User: The target is a GIY-YIG nuclease family protein from an unclassified Streptomyces.

Target sequence: MTDDGRTALYRLFDEEGRLLYVGVTSNPSKRWSFHKRKKAWWPLVRIREIEWYLSRTEALTMEAQEIATKRPLHNADRGWQYLLRPEVVVSSSGFVPPTRGTTKLPVPSRRDLQELEQAVQTVQEQRSSGSSAAPHVELPARDERIETRRAFGLAQEKISSVFGVTTLRFSWWELGHKEPSGWDRLAYVRALEAMARVVERRMASDS

Starting antibody Fv, numbered sequentially along each chain: VH: EVQLVESGGNLVQPGGSLRLSCEVSGFDINKYEMSWVRQAPGQGLEWLSIIDDGGDVDYAESVKDRFTISRPDSKNTLYLQMNSLRAEDTGTYFCARPGFDGDTFTYVWGQGTTVTVSS VL: DIQMTQSPSSLSASVGDRVTITCQASQDILNFLNWYQQKPGKAPKLLIYGASNLQTGVSSKFSGSGSGTHFTLTISSLQPEDIATYYCQQYYTPQGSFGGGTKVEIK

Here is the predicted structure of the unmutated complex.
């Protein structure tokens, strides 16, 4: 049941003001009842902040940014569900195998994929022209990069082939264990921008 | 068929040098991560080094500054140059290709080549 | 570097027993963990990848579980062909470190 299409971003704090958890829900009262039943840290909660968004996609984007930048004490379990593949469901006790038909993830259209591929090809053409070194660009934060790829709907294996790198190397880029350099860094930033543009257009169409 | 064949294992004195080779077939070595792993007699597996598909390298602390991994562009061969060898470097050295084939992880191993460091 | 601590270092069990081997990571490695079986004189064989995914062609008597820092490999019914040394390995970082191994024998 959609609650008028609005989605709450919520923040839970303890009495010392430490950020315990960030989440999204269309029904905060039901979500509090769930946490009370399932989470050992729930008795620590003293302050609950709520910020309403017009769409779930927008709230999820802000949730990912909050988790990446503010590092809530108990959100580690949610980060797992995006690292390998968008369709993989992860619990605090381990991976939960996907149940056929129970999780519906975004799927990029052919046009969406062409836009991503064109962004990367443009960088490769600049590289091949034999011009000067690639301009320096800043990479977005780790969790922002993960969320952008997940929201776009592309598995690590598929996006790595767009860059012409291995799935392992892309995985280490995304996790922050290896840093792309020069032209690869530029290509990655341009790809993230292209994916973000596609995600933004999807959210605008859905509203 | 993907194959990795190590060679160059030998008996060498402490302080000596040795170069191991891993000839690969069935794939382009420059498109994959390649790794060296060793196993001392009766002991466990020890990761030593990796070169990624972009040419970046990493080393275990135990061999850093003594070992060099490389793969020249014109050959389908991975090398491990080992300098300042010590008795604890004795063991079987495996060449390996870690990575995904689609959503299935693979880890292709060679048969190993034996290095003995003894006076 | 991430240290992987395996326990026990060896075990002896009867045919048909359920065997559990554990692996502890020095930091959170999510689910980026492999399990290998190695028989004497042979290269290691991948059994489980991503903590819980069974490799193609591997018997379903092997199963893996865990995430974060604590992982287990289970052999549901030990048989003579399962006598081997078992290793965990993290691939969360490029330094792909291995556990110390668990030697499994039959009483």
């Amino acid at each position: 049941m959609t609650d008028d299409g609005r989605t709450a971003l919520y923040r839970l704090f303890d009495e010392e003001g430490r950020l315990l958890y960030v989440g999204v829900t269309s029904n905060p009262s039901k979500r509090w009842s769930f946490h009370k039943r399932k989470k050992a840290w729930w008795p620590l909660v003293r302050i609950r902040e709520i910020e309403w968004y017009l769409s779930r996609t927008e709230a999820l984007t802000m949730e990912a940014q909050e988790i990446a930048t503010k590092r809530p004490l108990h959100n580690a379990d949610r980060g797992w569900q995006y690292l390998l593949r968008p369709e993989v469901v992860v619990s605090s006790s381990g991976f939960v195998p996907p149940t056929r038909g129970t999780t519906k993830l975004p799927v990029p259209s052919r046009r969406d994929l062409q836009e991503l591929e064109q962004a990367v090809q443009t960088v490769q053409e600049q590289r091949s022209s034999g011009s000067s070194a690639a301009p320096h660009v800043e990479l977005p934060a780790r969790d922002e990069r993960i969320e952008t790829r997940r929201a776009f709907g592309l598995a690590q294996e598929k996006i790595s082939s767009v860059f012409g790198v291995t799935t392992l190397r892309f995985s280490w880029w995304e996790l922050g264990h290896k840093e792309p350099s020069g032209w690869d860094r530029l290509a990655y930033v341009r790809a993230l921008e292209a994916m973000a543009r596609v995600v933004e257009r999807r959210m605008a169409s859905d509203s | 068929e993907v194959q990795l064949v190590e060679s160059g294992g030998n008996l060498v004195q402490p302080g000596g040098s040795l170069r191991l080779s891993c000839e690969v077939s069935g794939f382009d070595i420059n498109k994959y991560e390649m790794s060296w792993v060793r196993q001392a007699p009766g002991q466990g597996l020890e990761w030593l080094s990796i070169i990624d598909d972009g040419g970046d390298v990493d080393y275990a602390e135990s061999v850093k500054d003594r070992f060099t991994i490389s793969r020249p562009d014109s050959k389908n061969t991975l090398y491990l140059q080992m300098n300042s060898l010590r008795a604890e470097d004795t063991g079987t050295y495996f060449c390996a290709r870690p990575g995904f084939d689609g959503d299935t992880f693979t880890y292709v191993w060679g048969q190993g080549t034996t290095v003995t460091v003894s006076s | 570097d991430i240290q992987m601590t395996q326990s026990p270092s060896s075990l002896s069990a009867s045919v048909g027993d359920r065997v559990t081997i554990t692996c502890q990571a020095s930091q959170d490695i999510l689910n980026f963990l492999n399990w290998y079986q190695q028989k004497p004189g042979k290269a290691p064989k991948l059994l489980i990848y991503g903590a819980s995914n069974l490799q193609t062609g591997v018997s379903s008597k092997f199963s893996g579980s865990g995430s974060g820092t604590h992982f287990t490999l289970t052999i549901s019914s030990l048989q003579p062909e399962d006598i081997a040394t078992y290793y965990c390995q993290q691939y969360y970082t490029p330094q792909g470190s291995f556990g110390g191994g668990t030697k499994v024998e039959i009483k």

Model: All structures and binding outcomes here come from computed predictions, not measurements.

User: Is this binder improved by G to L at heavy-chain position 99 together with T to V at light-chain position 93?

Model: It appears not; predicted binding is about the same, so the starting design stays. In CDR-H3, G99 only grazes the target's L168, and leucine finds no lasting contact. In CDR-L3, valine rests against the target's H177 as the similarly shaped threonine does, suggesting that the hydroxyl is dispensable. The pose shifts, and heavy-chain D52 loses contact with target R169, while light-chain Y92 loses its hydrogen bond to target R142.

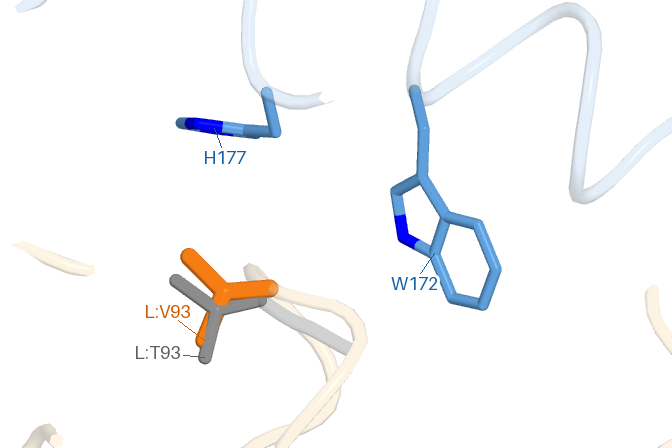
T to V at light-chain position 93 near target W172 and H177, with the old side chain gray, the new one orange and target residues blue. Dashes in these pictures mark polar contacts in a single prediction; the text goes by what most predictions agree on, which may be fewer bonds.

User: What's the binding verdict on K to L at heavy-chain position 31 with I to F at heavy-chain position 50?

Model: Unfavorable: much weaker predicted binding. Beforehand, K31 in CDR-H1 brushes the target's T166, and I50 in CDR-H2 sits against the target's W172. The variant cannot be placed reliably, so its contacts are unknown. Phenylalanine may crowd the tryptophan, but this round cannot separate the two changes.

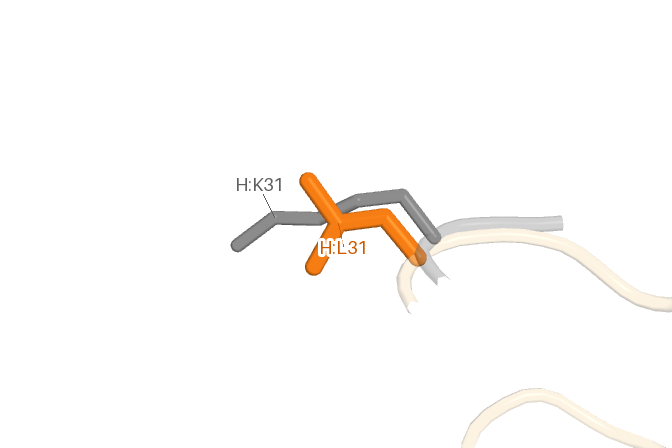
K to L at heavy-chain position 31, overlaid on the earlier pose, with no target residue close enough to show.

User: Does G to P at heavy-chain position 99, with Y to D at light-chain position 92, weaken or strengthen binding?

Model: It weakens predicted binding sharply, leaving no trustworthy pose. Y92 in CDR-L3 lies against the target's L175 and H177, hydrogen-bonds to its R142, and makes a backbone hydrogen bond to H177. Aspartate replaces that broad ring with a small charged group, while proline restricts the CDR-H3 backbone beside target L168. Either could be responsible.

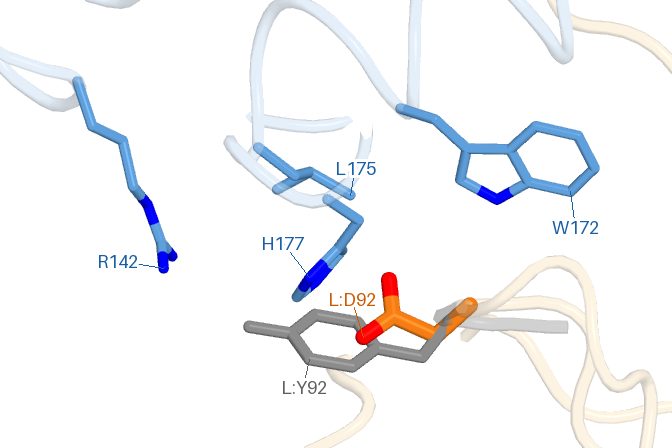
Y to D at light-chain position 92, overlaid on the earlier pose with target R142, W172, L175 and H177.

User: Is a variant with F to W at heavy-chain position 100 and Y to K at light-chain position 92 better, worse or the same as the best design so far?

Model: Far worse, by prediction, and its placement is uncertain. F100 in CDR-H3 contacts the target's T167 and L168, where tryptophan may be too bulky. Lysine removes the light-chain ring from target L175 and H177 and could bring a positive charge near target R142. Neither change is isolated, and neither is kept.

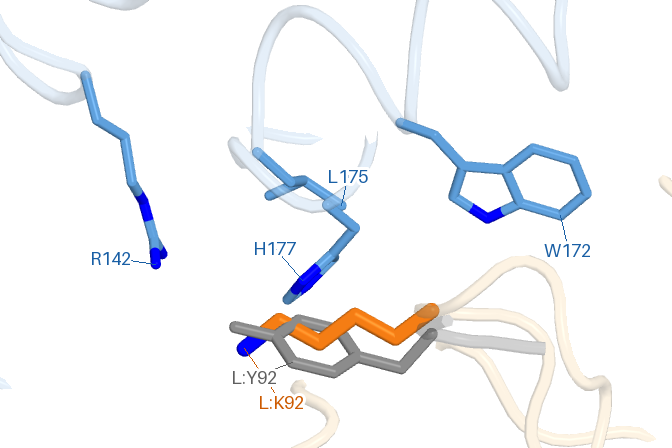
Y to K at light-chain position 92, overlaid on the earlier pose with target R142, W172, L175 and H177.

User: Does the variant with D to Q at heavy-chain position 52 outperform the best design so far?

Model: Yes, it is predicted to bind better, and the change carries forward. In CDR-H2, aspartate touches the target's R169 and forms a salt bridge with its K178; glutamine instead leans on target W172. As the pose shifts, heavy-chain D103 meets target E157, light-chain Y91 meets target L168, and light-chain Y92 gains a backbone hydrogen bond to W172. A longer, neutral side chain may suit the tryptophan's surroundings enough to outweigh the lost salt bridge.

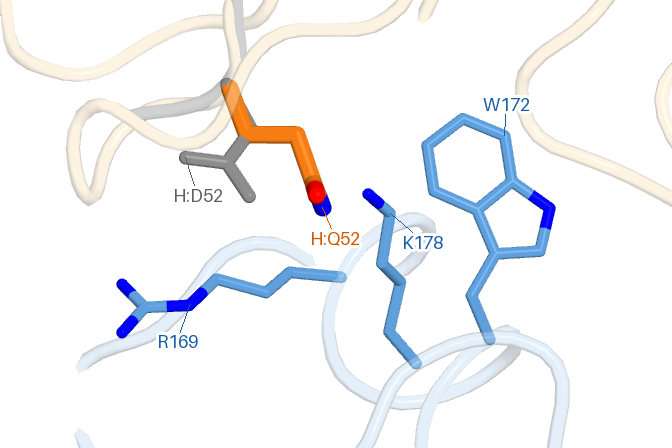
D to Q at heavy-chain position 52, with target R169, W172 and K178.

User: Is this binder improved by T to V at light-chain position 56?

Model: It appears not; modelled binding holds level, and threonine stays. Neither residue at this CDR-L2 position keeps a contact with the target. A shift in pose removes the salt bridge from heavy-chain D56 to target K178 and the contact between heavy-chain D103 and target E157, at no evident cost.

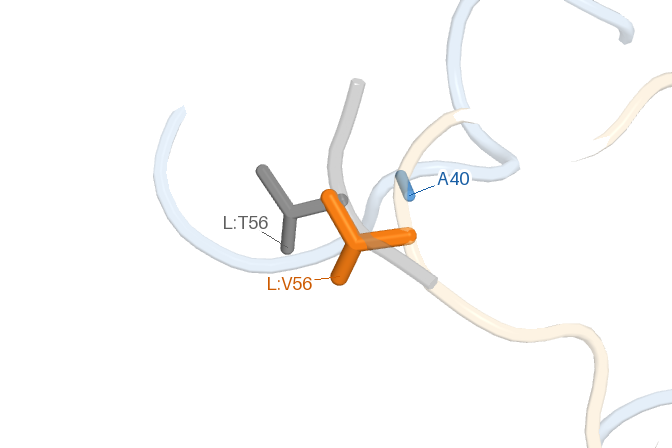
T to V at light-chain position 56, with target A40.

User: What's the binding verdict on G to S at light-chain position 96?

Model: Favorable: stronger predicted binding, so it joins heavy-chain Q52 in the best design so far. Neither glycine nor serine steadily touches the target, so direct contacts don't explain the gain. The pose shifts, and nearby light-chain P94 now reaches the target's H177. Serine is less flexible than glycine and may help hold CDR-L3 in a useful shape.

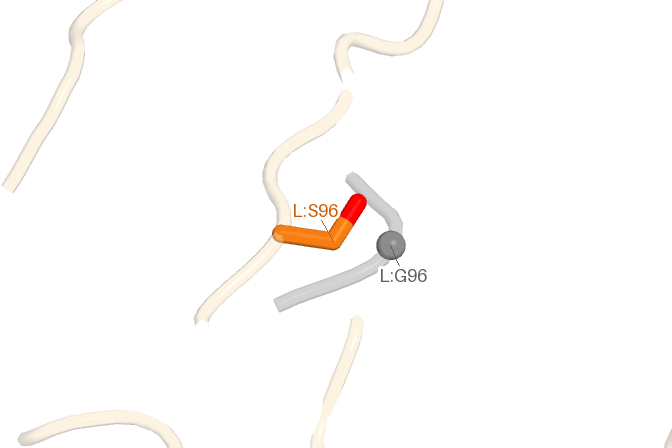
G to S at light-chain position 96, with no target residue close enough to show.

User: Does Y to T at light-chain position 92 weaken or strengthen binding?

Model: It greatly weakens computed binding, and no dependable pose emerges. This time the loss belongs to position 92 alone. Tyrosine covers the target's L175 and H177 and makes backbone hydrogen bonds to its W172 and H177. Threonine could in principle keep those bonds, but its short, branched side chain probably cannot replace the ring's packing.

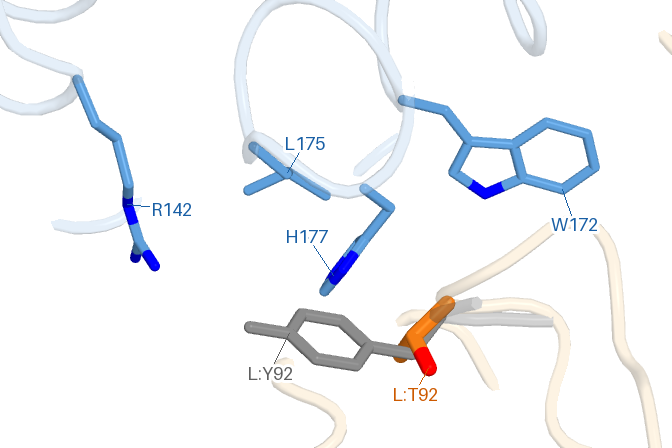
Y to T at light-chain position 92, overlaid on the earlier pose with target R142, W172, L175 and H177.

User: Is Q to W at heavy-chain position 52 better, worse or the same for binding?

Model: Much worse in the prediction. Glutamine fits against the target's W172, whereas the variant has no reliable placement. A large, rigid indole may simply lack room here, however well two aromatic rings can pack elsewhere.

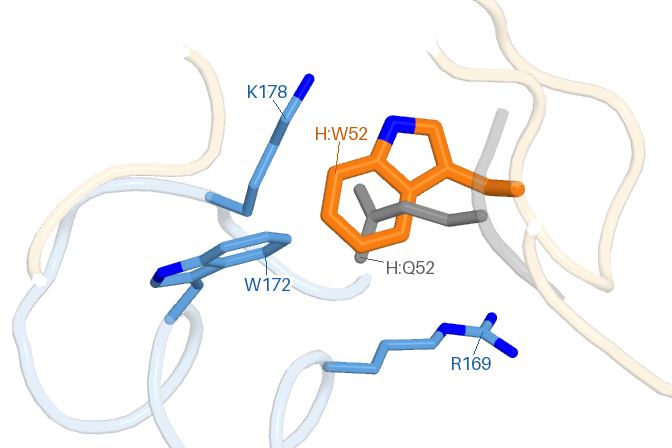
Q to W at heavy-chain position 52, overlaid on the earlier pose with target R169, W172 and K178.

User: Does the variant with Q to L at heavy-chain position 52 outperform the best design so far?

Model: No, it is predicted to underperform, so glutamine stays. In a shifted pose, leucine keeps the contact with target W172 and adds R169 and K178, while heavy-chain D53 also settles against R169. Extra contact is evidently not enough. Leucine cannot hydrogen-bond to those charged side chains, and the results with aspartate, tryptophan and leucine together suggest a preference for a neutral, polar residue of moderate size.

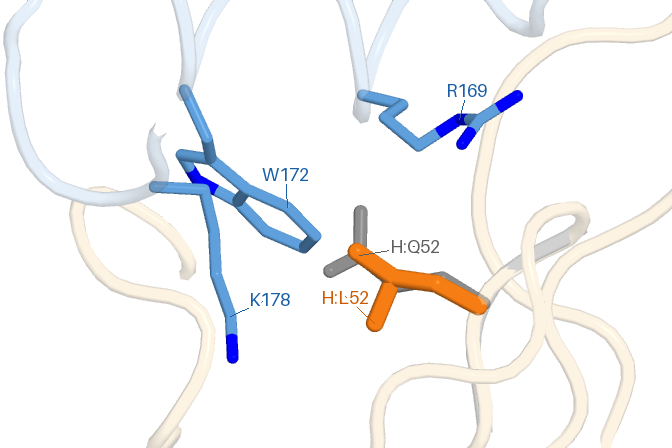
Q to L at heavy-chain position 52, with target R169, W172 and K178.

User: Is this binder improved by I to L at heavy-chain position 50 with G to A at heavy-chain position 54?

Model: It appears not; predicted binding worsens. The pose moves, but leucine still meets the target's W172 as isoleucine does, and alanine rests on target R169, which glycine only skims. These CDR-H2 contacts don't explain the decline, and either change could cause it.

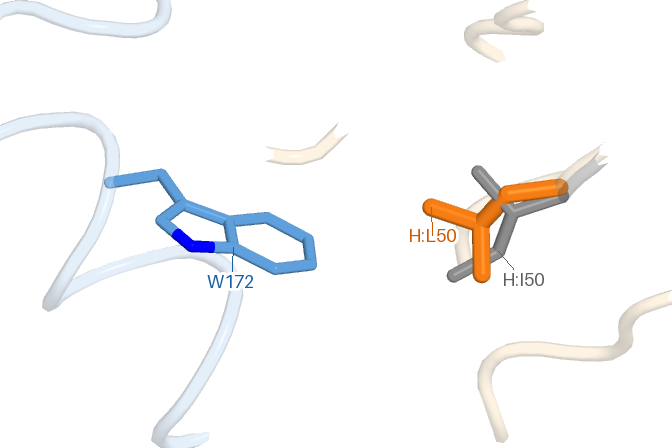
I to L at heavy-chain position 50, with target W172.

User: What's the binding verdict on D to S at heavy-chain position 58?

Model: Unfavorable: binding is expected to be far weaker. D58 in CDR-H2 forms a salt bridge with the target's K178, while the shorter, uncharged serine hardly reaches that lysine in the shifted pose. As the only change in this round, it points to that charge pair as an important anchor.

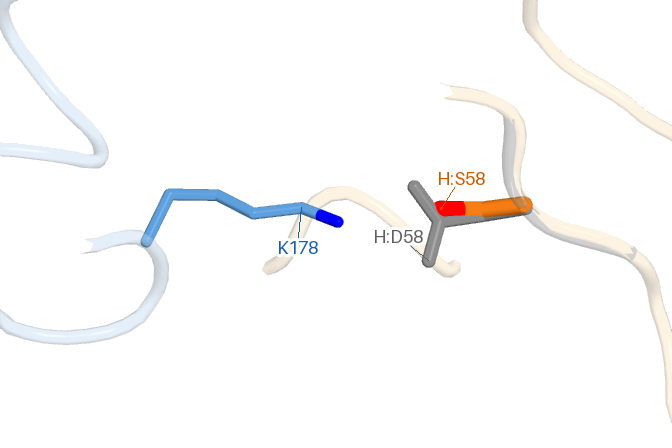
D to S at heavy-chain position 58, with target K178.

User: Does Y to K at light-chain position 49, with G to L at light-chain position 50, weaken or strengthen binding?

Model: It weakens modelled binding severely. Position 49 is in the framework and position 50 in CDR-L2, and neither holds a target contact before or after, so the contacts offer no explanation. The pose does shift, perhaps because the new charge or bulk disturbs neighboring binding loops.

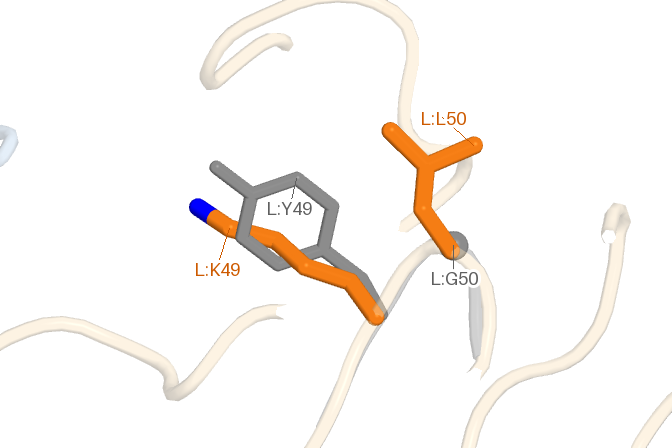
Y to K at light-chain position 49 and G to L at position 50, with no target residue close enough to show.

User: Is a variant with Y to R at light-chain position 92 and T to E at light-chain position 93 better, worse or the same?

Model: Far worse in predicted binding, with no convincing pose. Both original residues touch the target's H177, and tyrosine also covers its L175. Glutamate's share of the loss is unknown, but the result fits the earlier rounds that remove this tyrosine and suggests again that its ring matters.

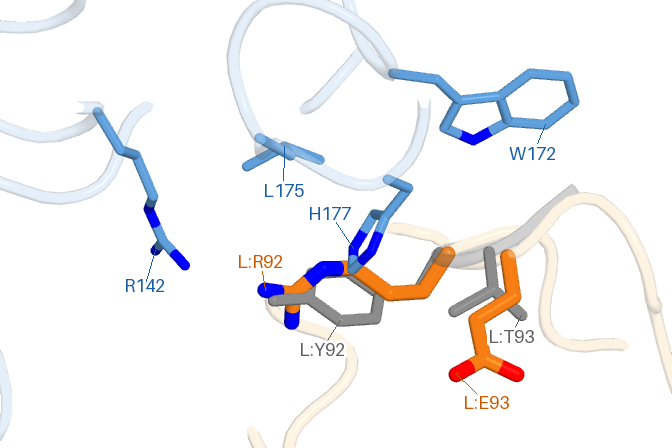
Y to R at light-chain position 92 and T to E at position 93, overlaid on the earlier pose with target R142, W172, L175 and H177.

User: Does a variant with G to Q at heavy-chain position 54 and F to Y at light-chain position 32 outperform the best design so far?

Model: Yes, it is predicted to outperform, and both changes are kept. Glutamine lies against the target's R169, which glycine scarcely reaches. In CDR-L1, tyrosine keeps phenylalanine's contact with target L175, loses the one with S171, and gains a hydrogen bond to Q156, presumably through its hydroxyl. The pose adjusts so that heavy-chain Q52 and D53 also meet R169, and Q52 hydrogen-bonds to target K178. Both new side chains plausibly suit these partly polar surroundings, but neither can be credited alone.

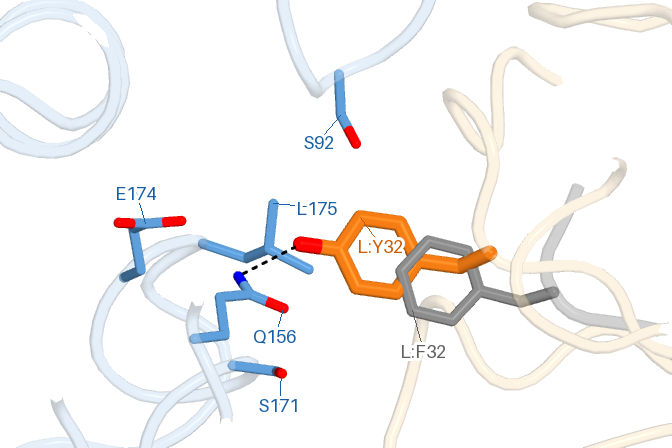
F to Y at light-chain position 32, with target S92, Q156, S171, E174 and L175.

User: Is this binder improved by Q to A at light-chain position 55?

Model: It appears not; computed binding is essentially unchanged, so glutamine stays. The pose shifts, but neither residue at this CDR-L2 position consistently touches the target, which may be why shortening it matters little.

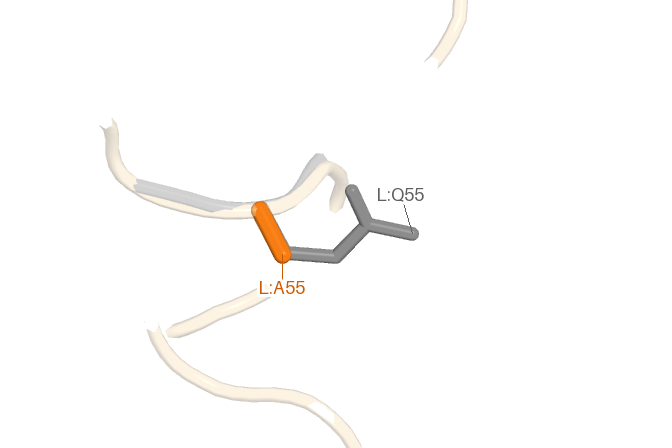
Q to A at light-chain position 55, with no target residue close enough to show.

User: Which design is best overall?

Model: It combines D to Q at position 52 and G to Q at position 54 in the heavy chain with F to Y at position 32 and G to S at position 96 in the light chain. It is predicted to bind far better than the start, with a confidently modelled interface.

Final design: VH: EVQLVESGGNLVQPGGSLRLSCEVSGFDINKYEMSWVRQAPGQGLEWLSIIQDQGDVDYAESVKDRFTISRPDSKNTLYLQMNSLRAEDTGTYFCARPGFDGDTFTYVWGQGTTVTVSS VL: DIQMTQSPSSLSASVGDRVTITCQASQDILNYLNWYQQKPGKAPKLLIYGASNLQTGVSSKFSGSGSGTHFTLTISSLQPEDIATYYCQQYYTPQSSFGGGTKVEIK

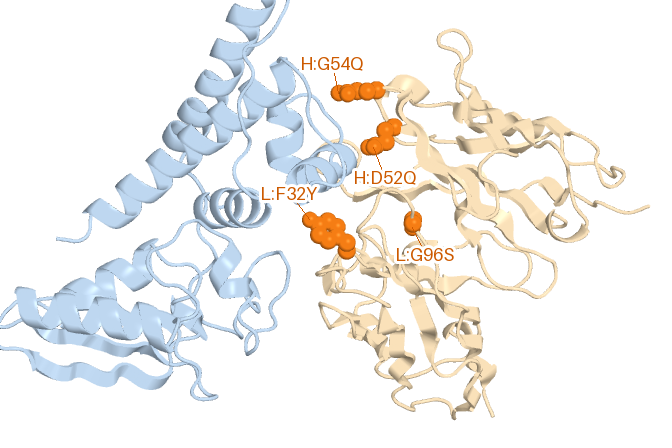
The final complex, with the target pale blue, the binder pale orange and side chains that differ from the start as orange spheres.

User: What does this target want from a binder?

Model: The predictions favor nonpolar packing across the target's L168, W172, L175 and H177, supplied by heavy-chain I50 and P98 and light-chain Y32, Y91, Y92 and P94. Of these, the case for tyrosine at light-chain position 92 is clearest. Serine is preferred over glycine at light-chain position 96, possibly as loop support.

Around the target's R169 and K178, they favor acidic and polar partners: heavy-chain D53, D56 and D58 form salt bridges, with D58 tested directly, while heavy-chain position 52 does best with neutral glutamine. Heavy-chain Q54 and light-chain Y32 are favored as a pair. Heavy-chain E33 hydrogen-bonds to target T166 and heavy-chain D103 pairs with target K158, though neither is varied.

The predictions argue against replacing light-chain Y92, removing the charge at heavy-chain position 58, or putting leucine or tryptophan at heavy-chain position 52. Paired changes also suggest caution at heavy-chain positions 50 and 100 and light-chain positions 49 and 50, although their individual effects remain unresolved.